Tuning a nanobody against a Prevotellaceae YD repeat-containing protein

The target is a YD repeat-containing protein from Prevotellaceae, possibly a single domain of it: MVIAMCLSTVSSYAANNQSEAQKVEYRYEYDEQGRLAFKEMLSWDEATQQWQKSSRLTYKYFKNGYNEEVSQWNADKQTYDIPSQVTLYRSQAPNLTTVKTYKMNEAHDNMYLTSRTVVMEPLDAYLLALK

The binder starts as this nanobody: DVQLVESGGGLVQPGGSLRLSCAASGFTSSNVLLSWFRQAPGKEREFIGAIGWNGDSTYYAVSEKGRFTISRDNSKNTLYLQMNSLRPEDTAVYYCAALESTYITGNPEFYNYWGQGTLVTVSS

Predicted complex (target, then binder):
């Protein structure tokens, strides 16, 4: 059973699903406010002729931003592993966003910072984008 | 709406004990990490420890020296912090925080729900 809701026009997944080298499908779930909560990627398994879960993005929202969690499917346990990576998006001002990426350590007891980026847009560009 | 309400703070003498409670409500998921933080005057919030949604996974900050115990009563959705052998440096506002997750973190930036805090003063 495959459920697909094509409400998002943006994807950060690899372009190989555009090349048809690997059959992939995306499933989307939304929170009560209509915001994306999960984006699940499935890949076609030719040996079993079945869709197999592969990875999932999970979104946790704050008043000034959100966290994006990346998890891989664990077929042996039939569940998603704990996130391997979490990216924190925080609005510091209407035109200023900090983006921090954390990776899970091997012991699974700490997340360490691997990237910090500050994105600043001219305020005029922000107001124009609301159109 | 998710709510976290701390209680049990107050004035206590050095060497005393205090038990803090956090009443948690409004969660729609069973995968909730509950944590205690504290913030002394002029300092940043400090992680004390966390407990997982089923109560089987506890984690304490490396600096914690065994005086504090975190527990959870799932039947009442209540998180506890038992503090023993209190010292003046334990004076702080104590916060309960929550994150919907299956992983543990002591980084306050990850937590999307916070209580208002309860003041603990340790003074002779």
């Amino acid at each position: 059973m495959v459920i697909a809701m094509c409400l998002s026009t943006v994807s950060s997944y690899a372009a190989n699903n555009q090349s048809e080298a690997q059959k992939v499908e995306y499933r989307y779930e939304y929170d009560e406010q209509g915001r994306l909560a999960f984006k699940e990627m499935l890949s076609w398994d030719e040996a079993t002729q079945q869709w197999q879960k592969s990875s999932r993005l999970t979104y946790k929202y704050f008043k000034n931003g959100y966290n994006e969690e990346v998890s891989q499917w664990n077929a042996d346990k039939q569940t998603y592993d704990i996130p391997s990576q979490v990216t924190l998006y925080r609005s510091q001002a209407p035109n200023l966003t900090t983006v921090k990426t954390y990776k899970m350590n091997e012991a699974h007891d700490n997340m360490y910072l691997t990237s910090r980026t500050v994105v600043m847009e001219p305020l005029d560009a922000y107001l124009l984008a609301l159109k | 709406d998710v709510q976290l309400v701390e209680s049990g703070g107050g004035l206590v003498q050095p060497g005393g004990s205090l038990r803090l409670s956090c009443a948690a409500s409004g969660f729609t998921s069973s995968n909730v990490l509950l944590s205690w933080f504290r913030q002394a005057p002029g300092k940043e919030r400090e992680f004390i420890g966390a407990i997982g949604w089923n109560g089987d996974s506890t984690y304490y900050a490396v600096s914690e020296k065994g005086r504090f115990t975190i527990s959870r009563d799932n039947s009442k959705n209540t998180l506890y912090l038992q503090m023993n052998s209190l010292r003046p440096e334990d004076t702080a506002v104590y916060y309960c925080a929550a994150l919907e997750s299956t992983y543990i973190t002591g980084n306050p930036e990850f937590y999307n729900y916070w209580g208002q805090g309860t003041l603990v003063t340790v003074s002779s």

Numbering is sequential along each chain. The site spans target strands, where hydrophobic V86, L88, Y102, M104 and M111 lie alongside charged K60, E69, R90 and K100, and adjoining loops. Every swap falls in the binder's CDR3 loop. Structures and outcomes alike are computed, not measured in an experiment.

1. Binder E100 hydrogen-bonds through its backbone to target K60, and binder N107 hydrogen-bonds to target Y102. What do E100W and N107M do together? Result: The modelled interface deteriorates. Tryptophan keeps the backbone bond and rests on target K60, while methionine merely leans on target Y102. Losing the negative charge or the asparagine's bond may outweigh the added packing.

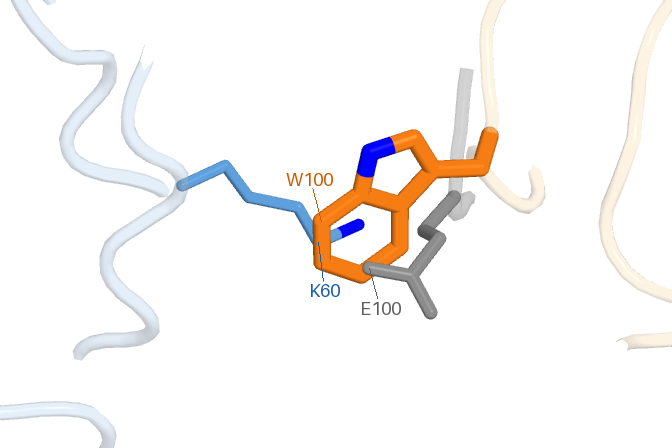
E100W beside target K60, with the old side chain gray, the new one orange and target residues blue. Throughout, dashed lines are the polar contacts of just the one model drawn; some don't hold up in repeat predictions, and the text doesn't count them.

2. Binder F110 nestles against target V86, L88, Y102 and M111. What happens when F110Y adds a hydroxyl? Result: The swap is predicted to weaken binding greatly. The mutant cannot be placed reliably, plausibly because this greasy patch accommodates a polar tip poorly.

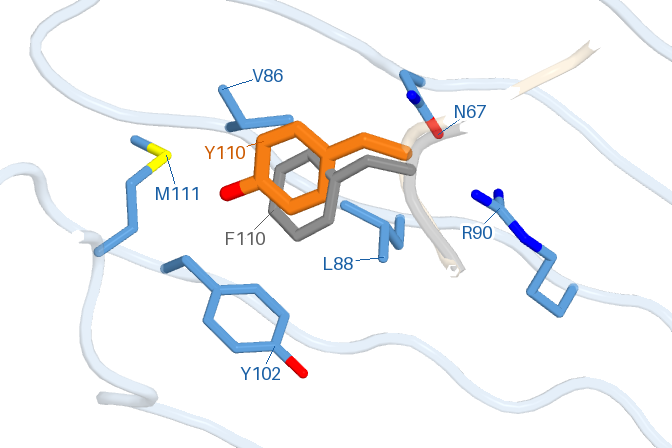
F110Y among target V86, L88, Y102 and M111.

3. Binder Y103 hydrogen-bonds to target E69 and lies against it, P83, V86, M104 and M111; binder N107 bonds to target Y102. How do Y103K and N107F fare? Result: Predicted binding diminishes sharply. No dependable arrangement emerges. Lysine may replace the ring's packing poorly, but either swap could be responsible.

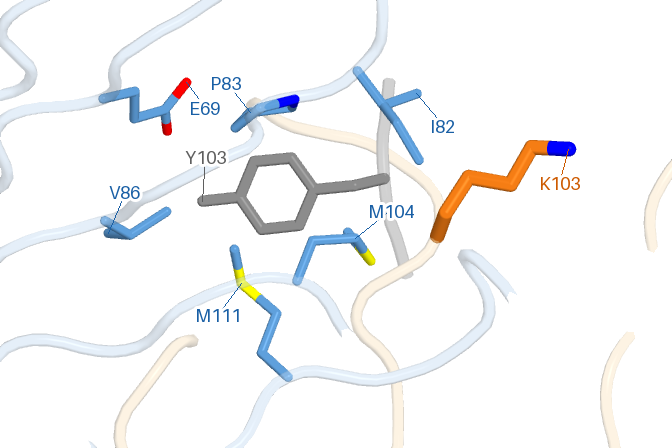
Y103K near target E69, P83, V86, M104 and M111.

4. Binder Y111 only grazes target F62. What follows from Y111K? Result: The modelled interface deteriorates severely, leaving the binder's placement uncertain. So faint a contact does not explain this; perhaps the ring supports CDR3's own shape.

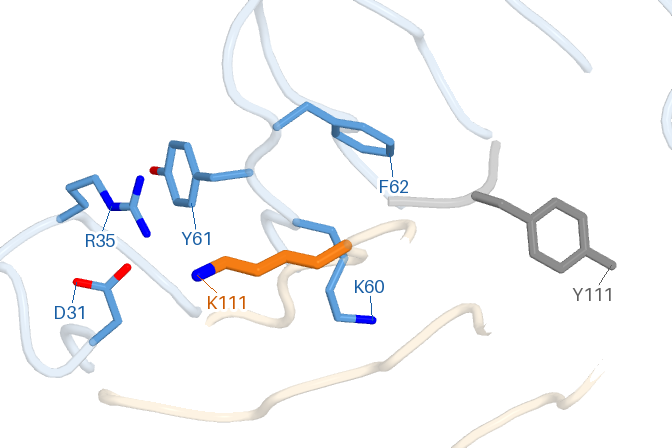
Y111K laid onto the earlier design's pose, near target K60, Y61 and F62.

5. With binder F110 on the target's hydrophobic patch and binder Y111 skimming target F62, what about F110Y plus Y111N? Result: The pair is predicted to weaken binding greatly, again without a trustworthy pose. F110Y does that alone, so the asparagine's effect is unknown.

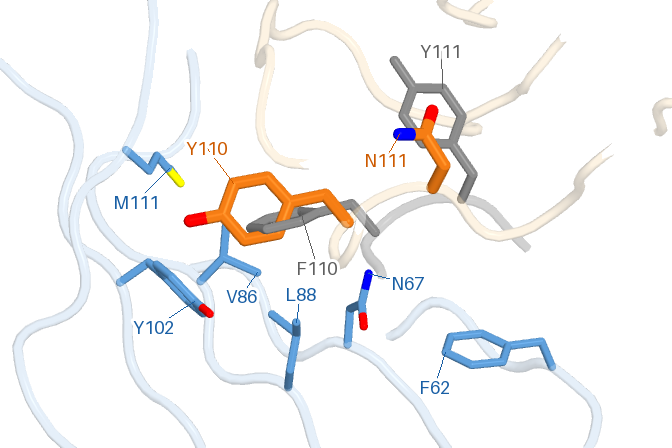
F110Y and Y111N near target F62, V86, L88 and Y102.

6. Binder G106 has no consistent contact with the target. What does G106H change? Result: The modelled interface improves, making this the best design so far. Histidine packs against target N110 and hydrogen-bonds to it through the binder backbone, probably anchoring another stretch of CDR3. Binder E109 also gains contact with target L88.

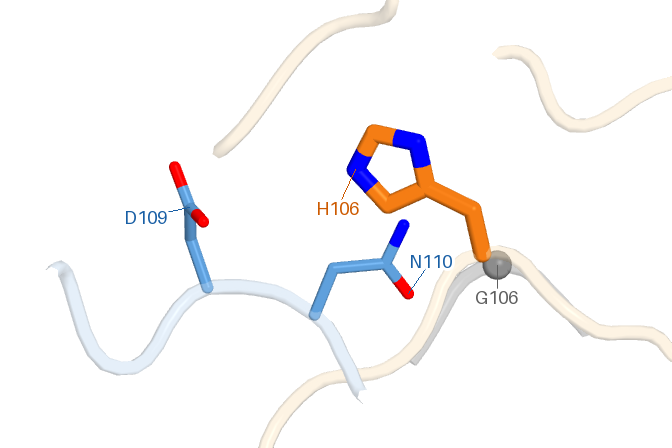
G106H beside target D109 and N110.

7. Binder Y103 spans target E69 and the hydrophobic patch, while binder H106 holds target N110. What comes of Y103M with H106Y? Result: Predicted binding weakens markedly. The new tyrosine still bonds to target N110, but methionine retains only target P83 and V86. That smaller footprint may contribute, though neither swap is isolated.

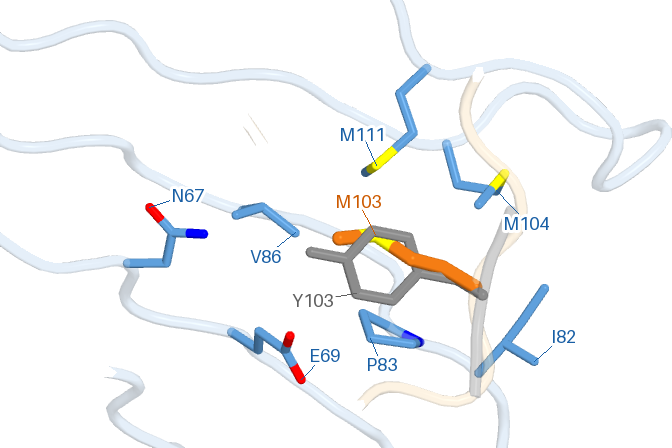
Y103M near target E69, P83, V86, M104 and M111.

8. Binder N107 hydrogen-bonds to target Y102. What if N107G removes its side chain? Result: Predicted binding is essentially unchanged, and the swap is not kept. Glycine just brushes target N110. Binder Y103 and T105 lose hydrogen bonds, but new ones from binder H106 to target D109 and binder E109 to target Y102 may compensate.

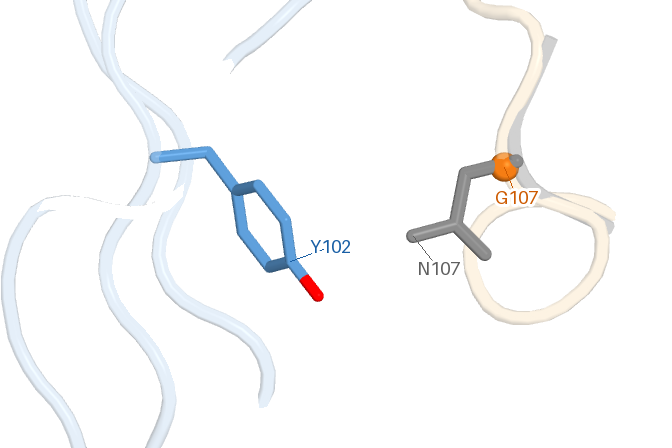
N107G beside target Y102.

9. Binder I104 rests on target D109, and binder N107 still bonds to target Y102. How does a mutant with I104V and N107H compare? Result: It is predicted to strengthen binding, and both swaps carry forward. Valine keeps the contact with target D109; histidine lies against target Y102 and hydrogen-bonds to target M111's backbone. Binder H106 gains a bond to target D109's backbone. These additions may outweigh the bonds lost by binder Y103 and T105.

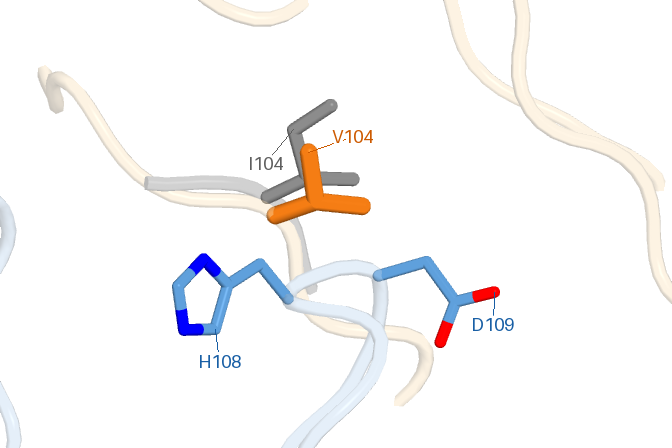
I104V beside target H108 and D109.

10. Binder T105 lightly touches target N110 and M111, and binder H106 bonds to target D109 and N110. What do T105M and H106N bring? Result: The modelled interface deteriorates badly. Methionine settles on target M111, while asparagine holds target N110 but not D109. Binder Y103 loses target V86 and M111, and binder V104 loses target D109, suggesting that the pair displaces its neighbours.

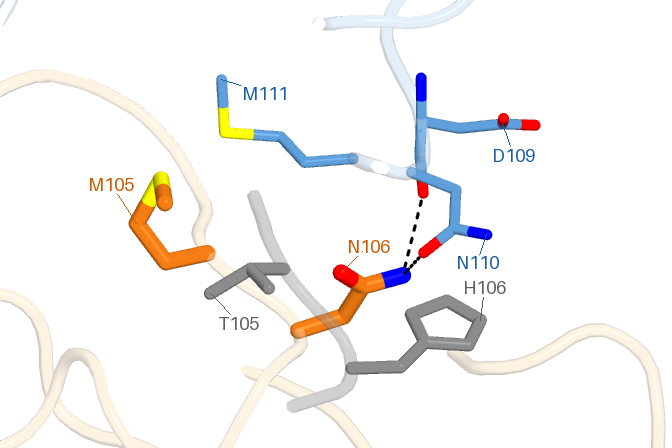
H106N and T105M beside target D109, N110 and M111.

11. Binder H107 engages target Y102 and M111. What is the effect of H107S? Result: The modelled interface holds roughly steady, and histidine stays. Serine makes only glancing contact with target Y102, N110 and M111, so the ring appears dispensable.

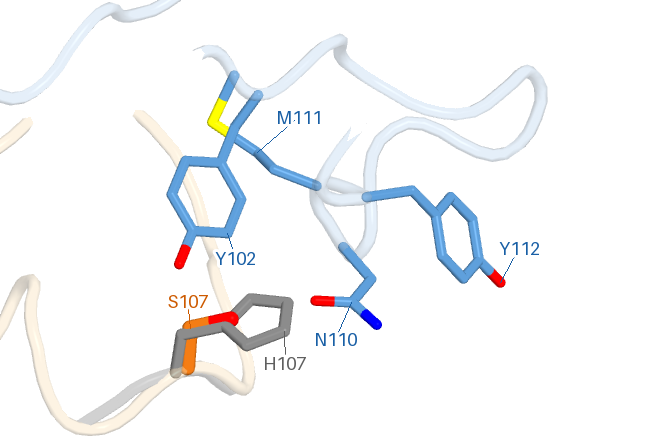
H107S near target Y102, N110, M111 and Y112.

12. Binder Y103 and F110 cover the hydrophobic patch, sharing target V86 and M111. What happens with Y103L and F110M? Result: Predicted binding hardly moves, and neither swap is adopted. Leucine gives up target M104 and methionine target V86, but most packing survives, and binder S101 gains a bond to target E69. Hydrophobic coverage may matter more here than aromatic rings.

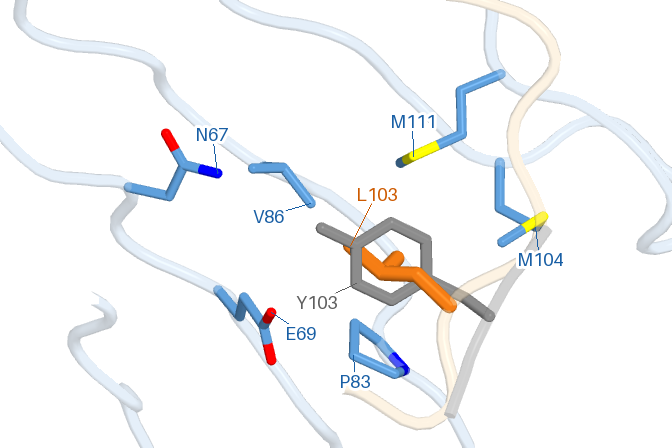
Y103L near target E69, P83, V86 and M111.

13. Binder T102 skims target I82 and P83. Binder E109 forms a salt bridge with target K100, touches target L88 and bonds through its backbone to target R90. What of T102V with E109S? Result: The pair is predicted to diminish binding. Valine meets target I82, but serine keeps only the backbone bond, making the lost salt bridge a plausible cause.

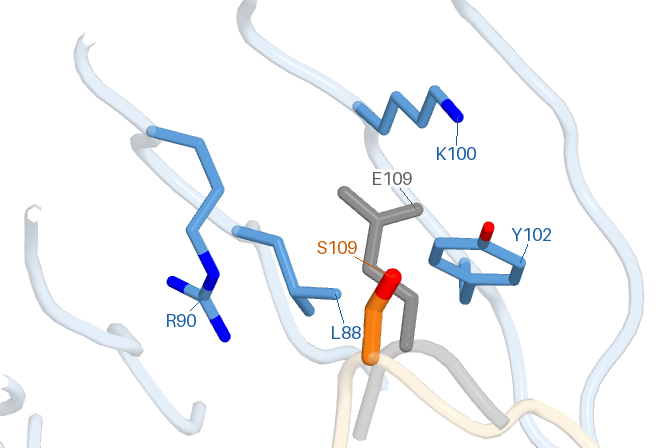
E109S near target L88, R90, K100 and Y102.

14. Binder E100 now scarcely reaches target K60, and binder S101 has no regular partner. Where do E100D and S101G lead? Result: They are predicted to boost binding, and both join the best design so far. Aspartate packs against target K60 with a salt bridge and a backbone hydrogen bond, while glycine grazes it. Glycine's flexibility may help seat the shorter acid. Binder Y103 also regains its bond to target E69.

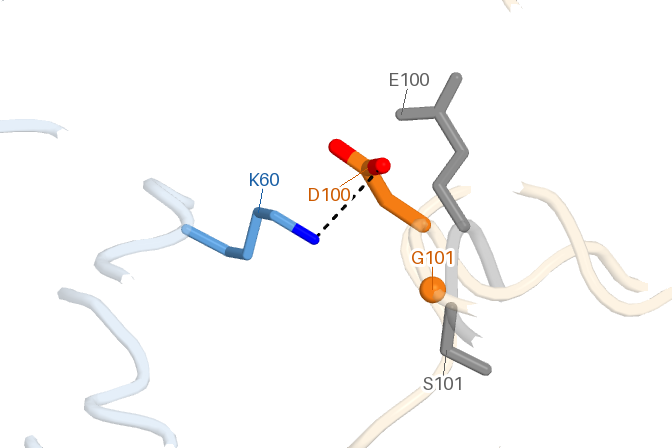
E100D and S101G beside target K60.

15. Binder H106 bonds to target D109 and N110. What does going back with H106G do? Result: Predicted binding weakens sharply. Glycine makes no lasting contact, and binder Y103, V104 and T105 each lose packing. Histidine therefore seems to steady its neighbours too.

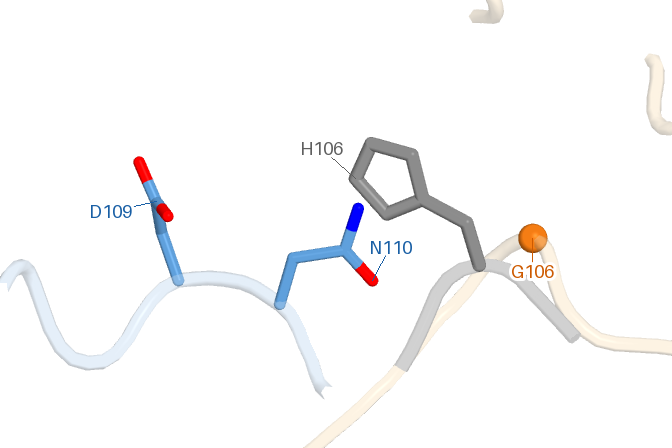
H106G beside target D109 and N110.

16. Binder N112 leans on target F62. How does N112Y fare? Result: The modelled interface stays about level, so asparagine remains. Tyrosine keeps that contact and bonds to target K63's backbone, a gain possibly offset by lost bonds to target E69 and R90.

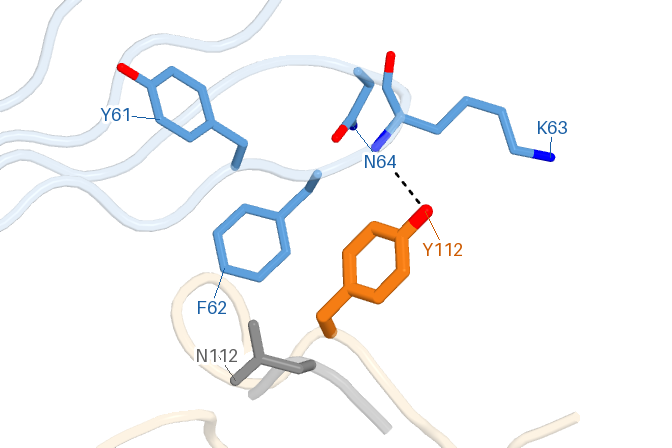
N112Y near target Y61, F62, K63 and N64.

17. Binder E109 reaches target L88, R90, K100 and Y102, beside binder F110 on the hydrophobic patch. What about E109D with F110Y? Result: The swaps are predicted to diminish binding greatly, and no reliable complex emerges. F110Y could account for this, leaving aspartate's effect unresolved.

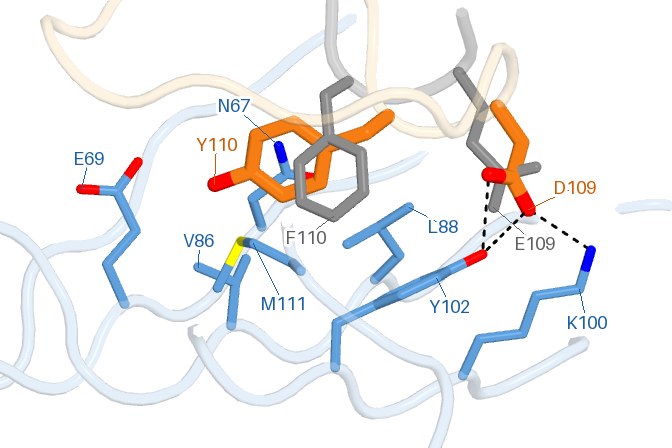
F110Y and E109D near target V86, L88, K100 and Y102.

18. Binder F110 still contacts target V86, L88, Y102 and M111. What does F110G do? Result: The modelled interface deteriorates. Glycine only brushes target L88, and binder Y103 loses its bond to target E69. Uncovering the patch is the likely cost, perhaps softened by binder H107 settling on target M111.

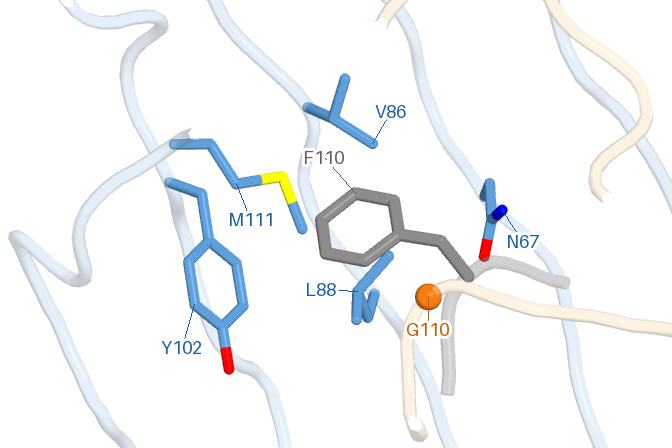
F110G among target V86, L88, Y102 and M111.

The best design overall is mutant 14, carrying E100D, S101G, I104V, G106H and N107H. Its interface is modelled confidently and improves greatly on the start: DVQLVESGGGLVQPGGSLRLSCAASGFTSSNVLLSWFRQAPGKEREFIGAIGWNGDSTYYAVSEKGRFTISRDNSKNTLYLQMNSLRPEDTAVYYCAALDGTYVTHHPEFYNYWGQGTLVTVSS

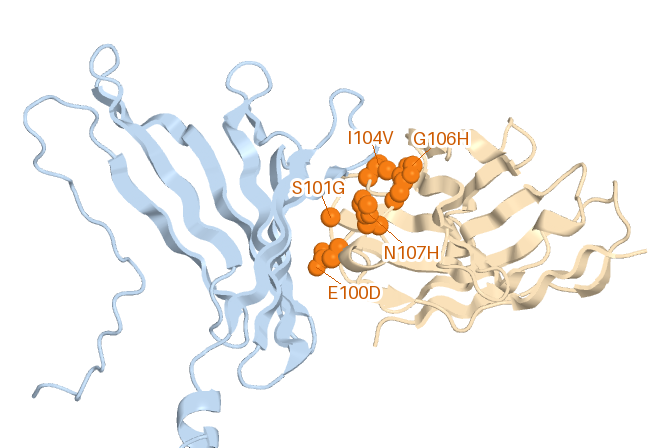
The final complex, target pale blue and binder pale orange, with side chains that differ from the start as orange spheres.

The predictions favor a binder that covers the target's hydrophobic patch with sizeable side chains at 103 and 110: tyrosine and phenylalanine, or about equally leucine and methionine together. Around these, they favor binder D100, paired with G101, against target K60; binder E109 against target K100; and binder H106 against target D109 and N110. Binder position 107 tolerates small residues, and 112 accepts asparagine or tyrosine. They argue against tyrosine or glycine at binder 110, glycine at 106, and lysine in place of binder Y111, however little that ring touches the target.